User: Which surface of the antidote epsilon protein from Gardnerella vaginalis does this nanobody cover?

Target: MFGLFNSFRKSSSGNTLSSLDNYRLTLGIELFKERGAAVLGRLHRYQKKRNISIDDDSNPSIQASNKLSDLVNTKVYCISSFDELKKFNQQLDNVEKSFLKS

Starting nanobody: QVQLQESGGGLVQAGGSLRLSCAASGSSSYPYNMGWYRQAPGKQREFVAISYGRRIKYAGSVKGRFTISRDNAKNTVYLQMNSLEPEDTAVYYCNVLYDAKQYWGQGTQVTVSA

The predicted pose of the binder on its target:
Amino acid sequence: MFGLFNSFRKSSSGNTLSSLDNYRLTLGIELFKERGAAVLGRLHRYQKKRNISIDDDSNPSIQASNKLSDLVNTKVYCISSFDELKKFNQQLDNVEKSFLKS
Amino acid sequence: QVQLQESGGGLVQAGGSLRLSCAASGSSSYPYNMGWYRQAPGKQREFVAISYGRRIKYAGSVKGRFTISRDNAKNTVYLQMNSLEPEDTAVYYCNVLYDAKQYWGQGTQVTVSA
């Protein structure tokens, strides 16, 4: 909720059609951040249960959590299209399928 | 119910230093991800630094000048800001991921004068 104001993108003209699409994209980005945090939390529990060292860069689950941390905390601020948002959500789906089934 | 309490902001001359702190309360376990973001007037919020596990990432504009650290026993994250420039002027926000949920502080003002 707090981040919606700060995620707003403004078109060069500021017209109403561009403003509506910006609102929709902003909400989708906030939902992605919320879901991404949840997936990361589950992945961290997965690693802890299995005594996987967070420094084990060769472990696929560590590679996944590093990638997701980058998406959720840094790259998310560069999303400028619904297609990019869809690809980011697909990354979350892939992690869930690979590590978090059950 | 995690609550974040930020401190350490203020006014400093260019070239100076500040240390920000953000204490998380409301649980006995430490957050997985802790980080700092900032928002200057008229600009979008931007990433500054994050710690997750033993990994640390910085925005390019602050690398070499800012250092994130944390004290897991106190559930506190710090941002040491050295060689401050006027372009670093912003409200600084801490963010933590705790038990699969993100939390934000209310922000602390940092002002760097020429």
């Amino acid at each position: 909720m707090f981040g919606l104001f700060n995620s707003f993108r403004k078109s060069s003209s500021g017209n109403t059609l561009s403003s509506l699409d910006n609102y929709r994209l902003t909400l989708g980005i906030e939902l992605f951040k919320e879901r991404g945090a949840a997936v990361l939390g589950r992945l961290h529990r997965y690693q802890k249960k299995r005594n996987i060292s967070i420094d084990d860069d060769s472990n696929p689950s560590i590679q996944a959590s590093n990638k997701l941390s980058d998406l959720v905390n840094t790259k998310v601020y560069c999303i400028s299209s619904f297609d990019e948002l869809k690809k980011f959500n697909q990354q979350l789906d892939n992690v869930e399928k690979s590590f978090l089934k059950s | 119910q995690v609550q974040l309490q930020e401190s350490g902001g203020g006014l400093v001359q260019a070239g100076g230093s500040l240390r920000l702190s953000c204490a998380a309360s409301g649980s006995s376990s430490y957050p997985y991800n802790m980080g700092w973001y900032r928002q200057a007037p008229g600009k979008q919020r931007e990433f500054v630094a994050i710690s997750y596990g033993r990994r640390i990432k910085y925005a390019g504009s602050v690398k070499g000048r800012f250092t994130i650290s944390r004290d897991n026993a106190k559930n506190t994250v710090y941002l040491q800001m050295n060689s401050l420039e006027p372009e670093d002027t912003a409200v600084y926000y801490c963010n933590v991921l705790y038990d699969a949920k993100q939390y934000w502080g209310q922000g602390t003002q940092v002002t760097v004068s020429a």

Reply: It covers a mostly helical face, including target Ala37, His44 and Arg45 on one stretch and Asn66, Asp70, Asn73 and Tyr77 on another, plus a loop around Asp55. Numbering runs sequentially along each chain, with no antibody scheme. Every structure and binding outcome here comes from computation, not experiment.

User: Binder Tyr32, in CDR1, rests against target His44. What's p.Tyr32His likely to do to binding?

Reply: Likely enhance it greatly, by prediction, so this candidate becomes the template, the best design so far and the base for further edits. His32 still meets target His44. Binder Asn33 gains hydrogen bonds to target Ser69 and Asn73, while binder Arg54 loses its salt bridge to target Asp55. The smaller ring may let its neighbour settle against the helix.

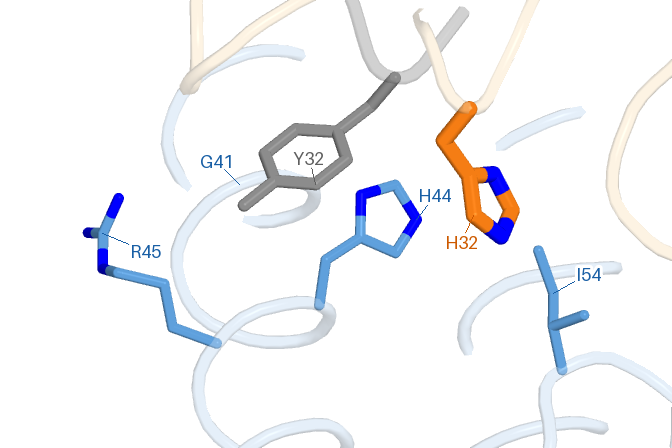
The p.Tyr32His edit, with the old side chain gray, the new one orange, and target Gly41, His44, Arg45 and Ile54 blue. Only one of the repeated predictions is pictured each time, with dashes for its possible hydrogen bonds; the text counts only contacts that most of the models share.

User: Binder Lys101, in CDR3, grazes target Ala37. Rate p.Lys101Glu as positive, negative or null for affinity.

Reply: Negative, the prediction says. Glu101 makes no lasting target contact, and binder Asn33 loses its hydrogen bond to target Asn73. Reversing the charge may disturb the loop indirectly.

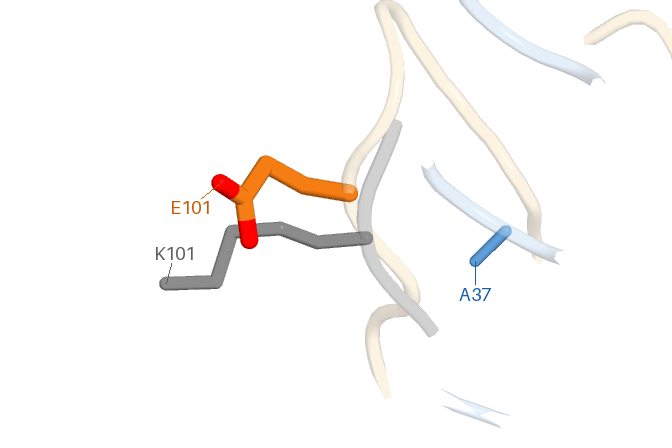
The p.Lys101Glu edit beside target Ala37.

User: Binder Tyr30, in CDR1, has no consistent target contact. Rank p.Tyr30Leu against the template: which binds more strongly?

Reply: The template, by a wide predicted margin. Leu30 also finds no regular partner, and target Asn73 hydrogen-bonds to binder Gln102 instead of Asn33. The contacts at position 30 don't explain so large a loss.

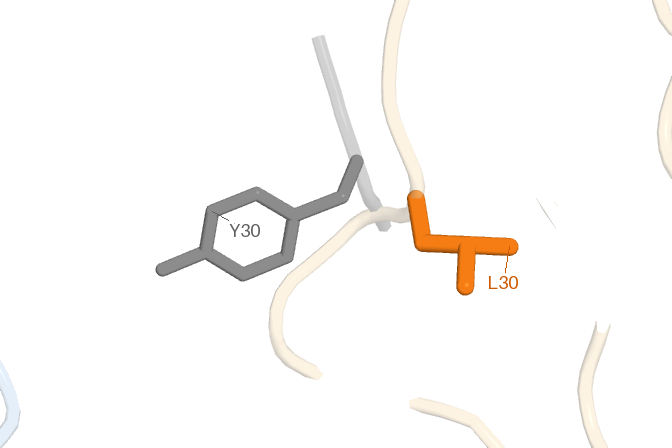
The p.Tyr30Leu edit, with no target residue near enough to draw.

User: Binder Lys57, in CDR2, lies against target Asp70 and forms a salt bridge with it. Which direction does affinity move with p.Lys57Met?

Reply: Sharply downward, as modelled. The candidate has no reliable placement on the target, so its contacts can't be described. Methionine has a similar reach but no charge, which suggests that the charge pair is an anchor.

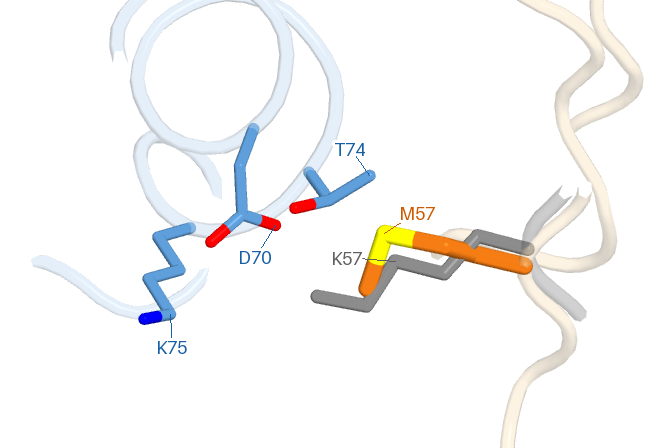
The p.Lys57Met edit with target Asp70, Thr74 and Lys75.

User: Binder Ala100, in CDR3, sits against target Ala38 in the template. Is p.Ala100Trp a stronger or weaker binder?

Reply: It is predicted to be much weaker. No dependable bound arrangement emerges. The bulky indole probably cannot fit where the loop runs close to the target helix.

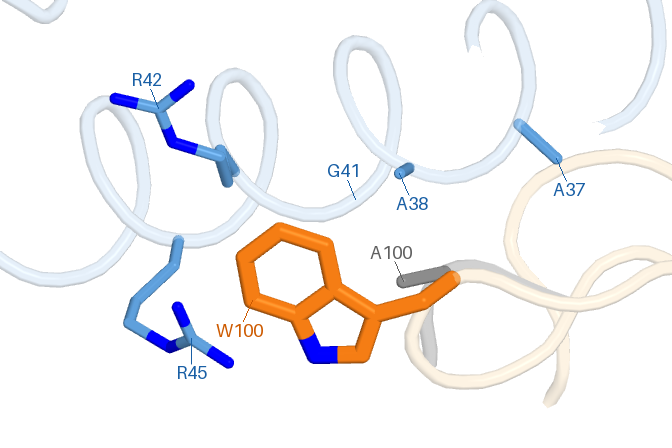
The p.Ala100Trp edit with target Ala37, Ala38, Gly41, Arg42 and Arg45.

User: Binder Arg54, in CDR2, touches target Asp55 and forms a salt bridge with target Asp57. What's p.Arg54Phe likely to do to binding?

Reply: It is expected to diminish it. Phe54 still touches target Asp55, but the salt bridge goes. Binder Gln44 gains a hydrogen bond to target Arg9, and target Asn73 trades binder Asn33 for Gln102. This acidic loop probably suits a positive side chain better than a neutral ring.

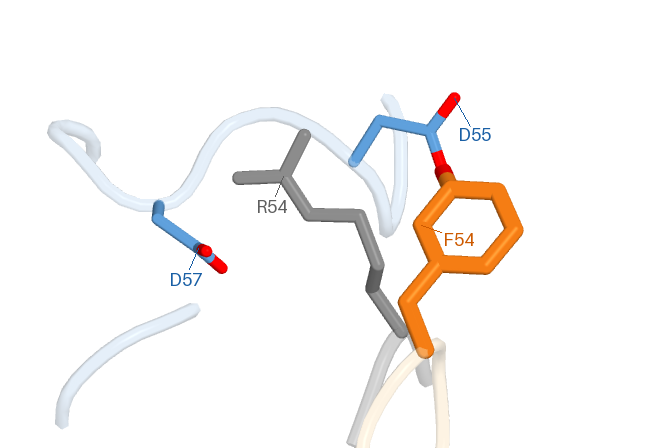
The p.Arg54Phe edit with target Asp55 and Asp57.

User: Binder Gly53, in CDR2, brushes target Ile54 and Asp55. Is p.Gly53Leu positive, negative or null for affinity?

Reply: Most likely negative, as computed. Leu53 nestles against target Ile54, binder Arg54 regains its salt bridge to target Asp55, and binder Gln102 hydrogen-bonds to target Asn73. These gains don't explain the decline; perhaps the turn needs glycine's backbone freedom.

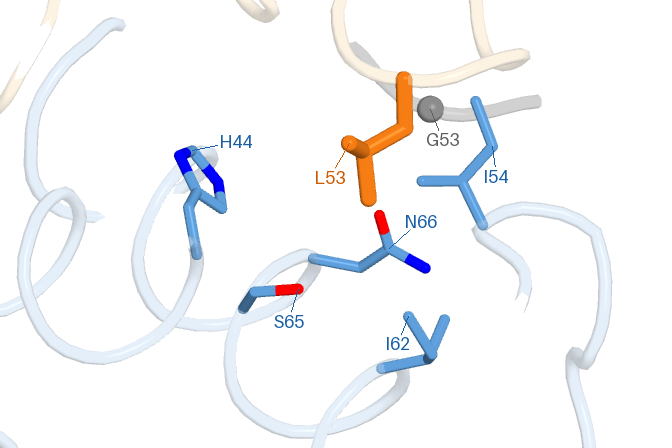
The p.Gly53Leu edit with target His44, Ile54, Ile62, Ser65 and Asn66.

User: Binder Tyr52, in CDR2, lies across target Asn66 and Ser69. Which binds more strongly, p.Tyr52Ser or the template?

Reply: The template is predicted to bind far more strongly. Ser52 only skims target Ser69, and target Asn73 again switches from binder Asn33 to Gln102. Serine keeps a hydroxyl but seems too short to cover the surface that the ring does.

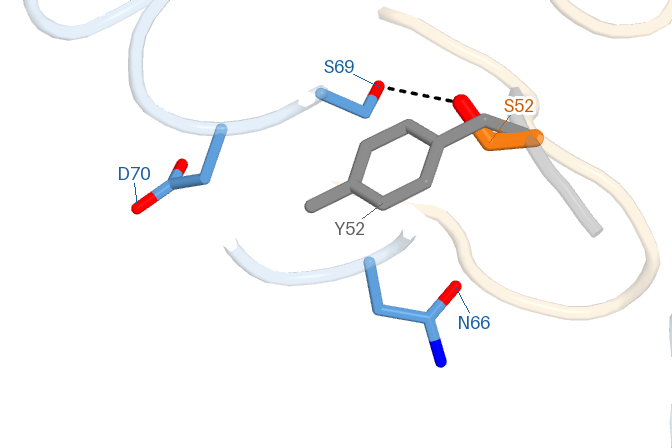
The p.Tyr52Ser edit with target Asn66, Ser69 and Asp70.

User: Binder Asn33, in CDR1, hydrogen-bonds to target Ser69 and Asn73. Which way does affinity move with p.Asn33Phe?

Reply: Downward, in the prediction. Phe33 leans on target Asn73, which loses its contact with binder Ile50. Binder Gln44 and Tyr52 gain hydrogen bonds to target Arg9 and His44 respectively, and binder Arg45 meets target Tyr77. Apparently these cannot replace an amide matched to polar partners.

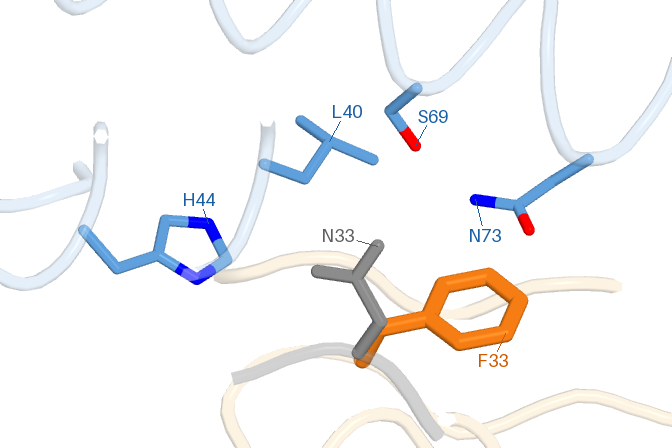
The p.Asn33Phe edit with target Leu40, His44, Ser69 and Asn73.

User: Binder Pro31, in CDR1, makes no sustained target contact. Is p.Pro31Ile a stronger or weaker binder than the template?

Reply: Stronger, as modelled, so Ile31 joins His32 in the template. It has no regular target partner either, and binder Arg55 stops resting on target Asn66. The contacts leave the gain unexplained, though removing proline's constraint may let CDR1 sit better.

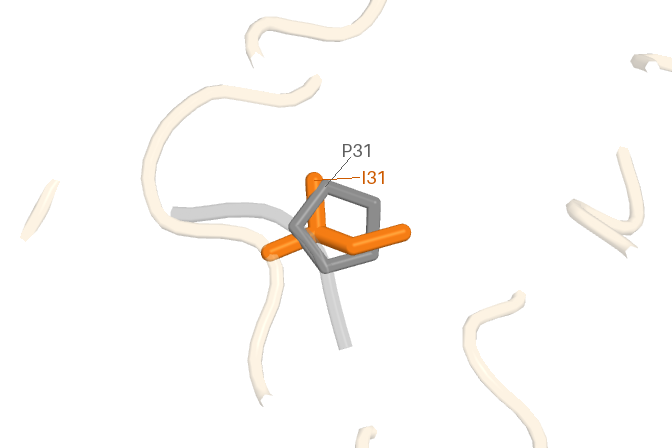
The p.Pro31Ile edit, with no target residue close enough to show.

User: Binder Ile50, in CDR2, presses on target Asn73. What's p.Ile50Asn likely to do to binding?

Reply: Likely nothing, by prediction, so the template keeps Ile50. Asn50 lightly touches target Ser69, Asn73 and Thr74. Binder His32 replaces Tyr30 against target Ile54, binder Asn33 settles onto target Asn73, and binder Tyr52 hydrogen-bonds to target His44. Binder Tyr37 loses a hydrogen bond to target Asn73. The gains and losses may cancel.

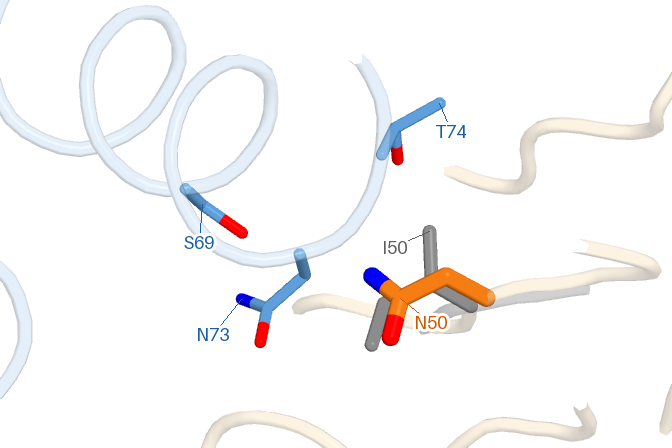
The p.Ile50Asn edit with target Ser69, Asn73 and Thr74.

User: Binder Ala100 still sits against target Ala38. Rate p.Ala100Gly as positive, negative or null for affinity.

Reply: Positive, the prediction says, and the template now carries His32, Ile31 and Gly100. The glycine backbone hydrogen-bonds to the backbone of target Ala38. Dropping the methyl plausibly allows a closer approach, which also fits the poor result with tryptophan.

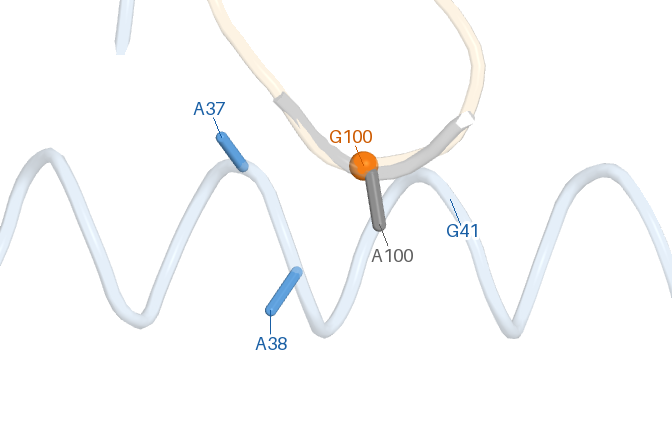
The p.Ala100Gly edit with target Ala37, Ala38 and Gly41.

User: Binder Gln102, in CDR3, has faint contacts with target Lys33, Ala37, Val72 and Asn73. How does p.Gln102Arg rank against the template?

Reply: The template is expected to bind much more strongly. Arg102 hydrogen-bonds to target Asn73, but binder Asn33 and Tyr37 lose hydrogen bonds to that residue. Binder Gln44 leaves target Asn6, while binder Arg54 gains a salt bridge to target Asp57. The long, charged side chain may displace better partners.

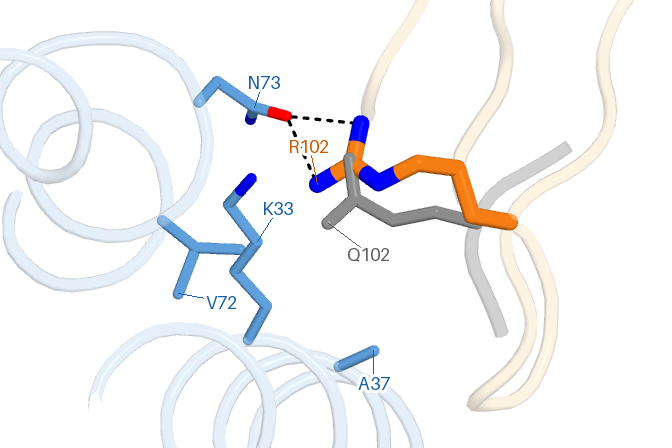
The p.Gln102Arg edit with target Lys33, Ala37, Val72 and Asn73.

User: Binder Leu97, in CDR3, tucks against target Ala37 and Leu40. Which direction does affinity move with p.Leu97Gln?

Reply: Steeply downward, as computed. Gln97 hydrogen-bonds to target Asn73, and binder Asn33 and Tyr37 again lose bonds there. Binder Arg55 returns to target Asn66, and binder Gln44 leaves target Asn6. An amide probably both suits the nonpolar patch poorly and upsets the polar network beside it.

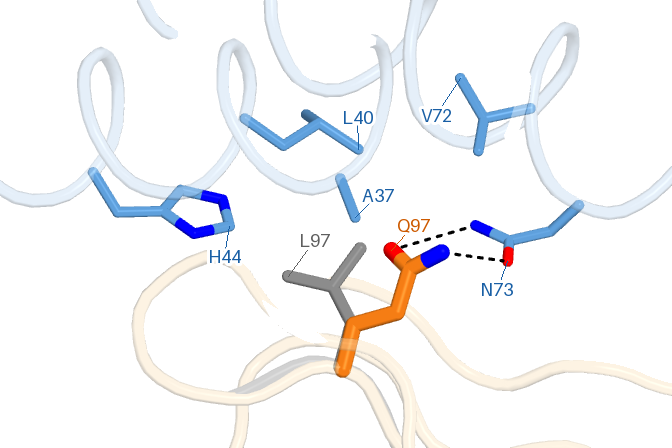
The p.Leu97Gln edit with target Ala37, Leu40, His44, Val72 and Asn73.

User: Binder Tyr52 now covers target Asn66, Ser69 and Asp70. Is p.Tyr52His a stronger or weaker binder than the template?

Reply: Weaker, by prediction. His52 hydrogen-bonds to target His44 and Asn66 and lies against Ser65, Asn66 and Ser69, no longer covering Asp70. Target Ile54 trades binder Tyr30 for His32, and target Asn73 trades binder Asn33 for Gln102. Binder Arg55 meets target Asn66, and binder Gln44 leaves target Asn6. Together with the serine result, this suggests that tyrosine's broad ring matters more than added hydrogen bonds.

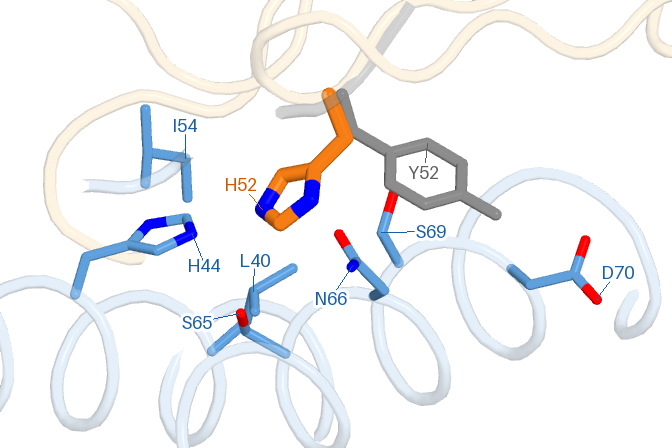
The p.Tyr52His edit with target residues including His44, Ser65, Asn66, Ser69 and Asp70.

User: Binder Tyr30 rests on target Ile54 in the current template. What's p.Tyr30Phe likely to do to binding?

Reply: Likely nothing, as modelled, so Tyr30 stays. Phe30 keeps the contact with target Ile54, though binder Gln44 loses touch with target Asn6. The hydroxyl seems dispensable, while the leucine result, on an earlier template, hints that the ring matters.

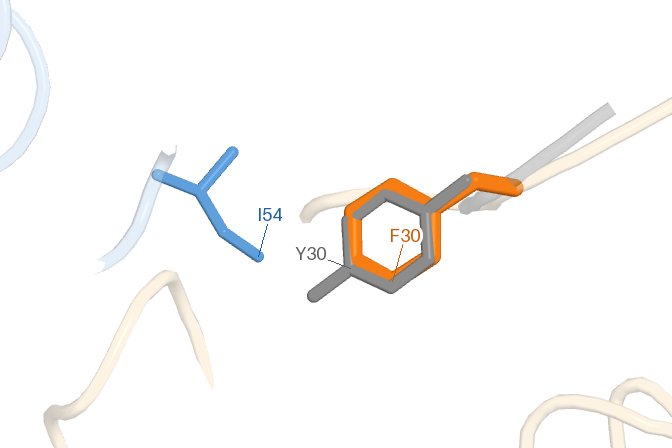
The p.Tyr30Phe edit beside target Ile54.

User: Which design comes out best overall?

Reply: The template carrying p.Tyr32His, p.Pro31Ile and p.Ala100Gly. It is predicted to bind far better than the starting nanobody, with a confidently modelled interface.

Final sequence: QVQLQESGGGLVQAGGSLRLSCAASGSSSYIHNMGWYRQAPGKQREFVAISYGRRIKYAGSVKGRFTISRDNAKNTVYLQMNSLEPEDTAVYYCNVLYDGKQYWGQGTQVTVSA

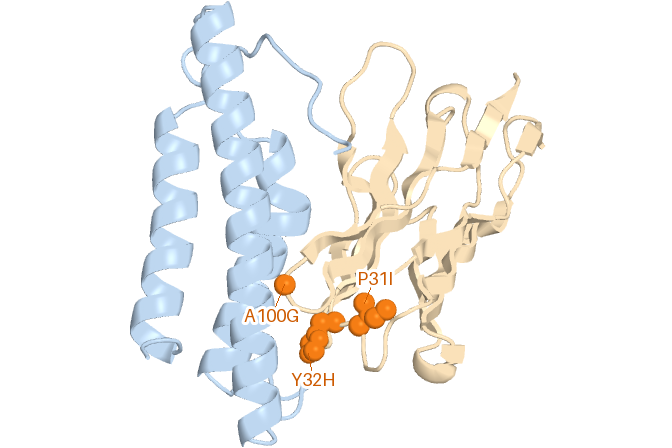
The whole final complex, with the target pale blue, the binder pale orange, and side chains that differ from the start as orange spheres.

User: What does this target want from a binder?

Reply: The predictions favor an intact polar network around target Asn73, with hydrogen bonds from binder Tyr37 and Asn33, the latter also reaching target Ser69. Around it, they favor nonpolar binder Leu97 against target Ala37 and Leu40, a broad ring at binder 52 across target Asn66, Ser69 and Asp70, and histidine over tyrosine at binder 32 against target His44.

They also favor complementary charges: binder Lys57 at target Asp70, and binder Arg54 at the acidic loop, where it finally hydrogen-bonds to the backbone of target Asp55. Binder Arg55 and Asp99 form salt bridges with target Asp57 and Arg45 respectively, though no edit tests them. In the binder's loops, the preferences are glycine at 53 and 100, an aromatic ring at 30 and isoleucine over proline at 31, while position 50 tolerates asparagine.

On the binder, the predictions argue against bulk at 53 or 100, shrinking the side chain at 52, phenylalanine at 33, removing the positive charge at 54 or 57, and reversing it at 101. They also disfavor glutamine at 97 and arginine at 102, which each reach target Asn73 while its existing partners lose their bonds.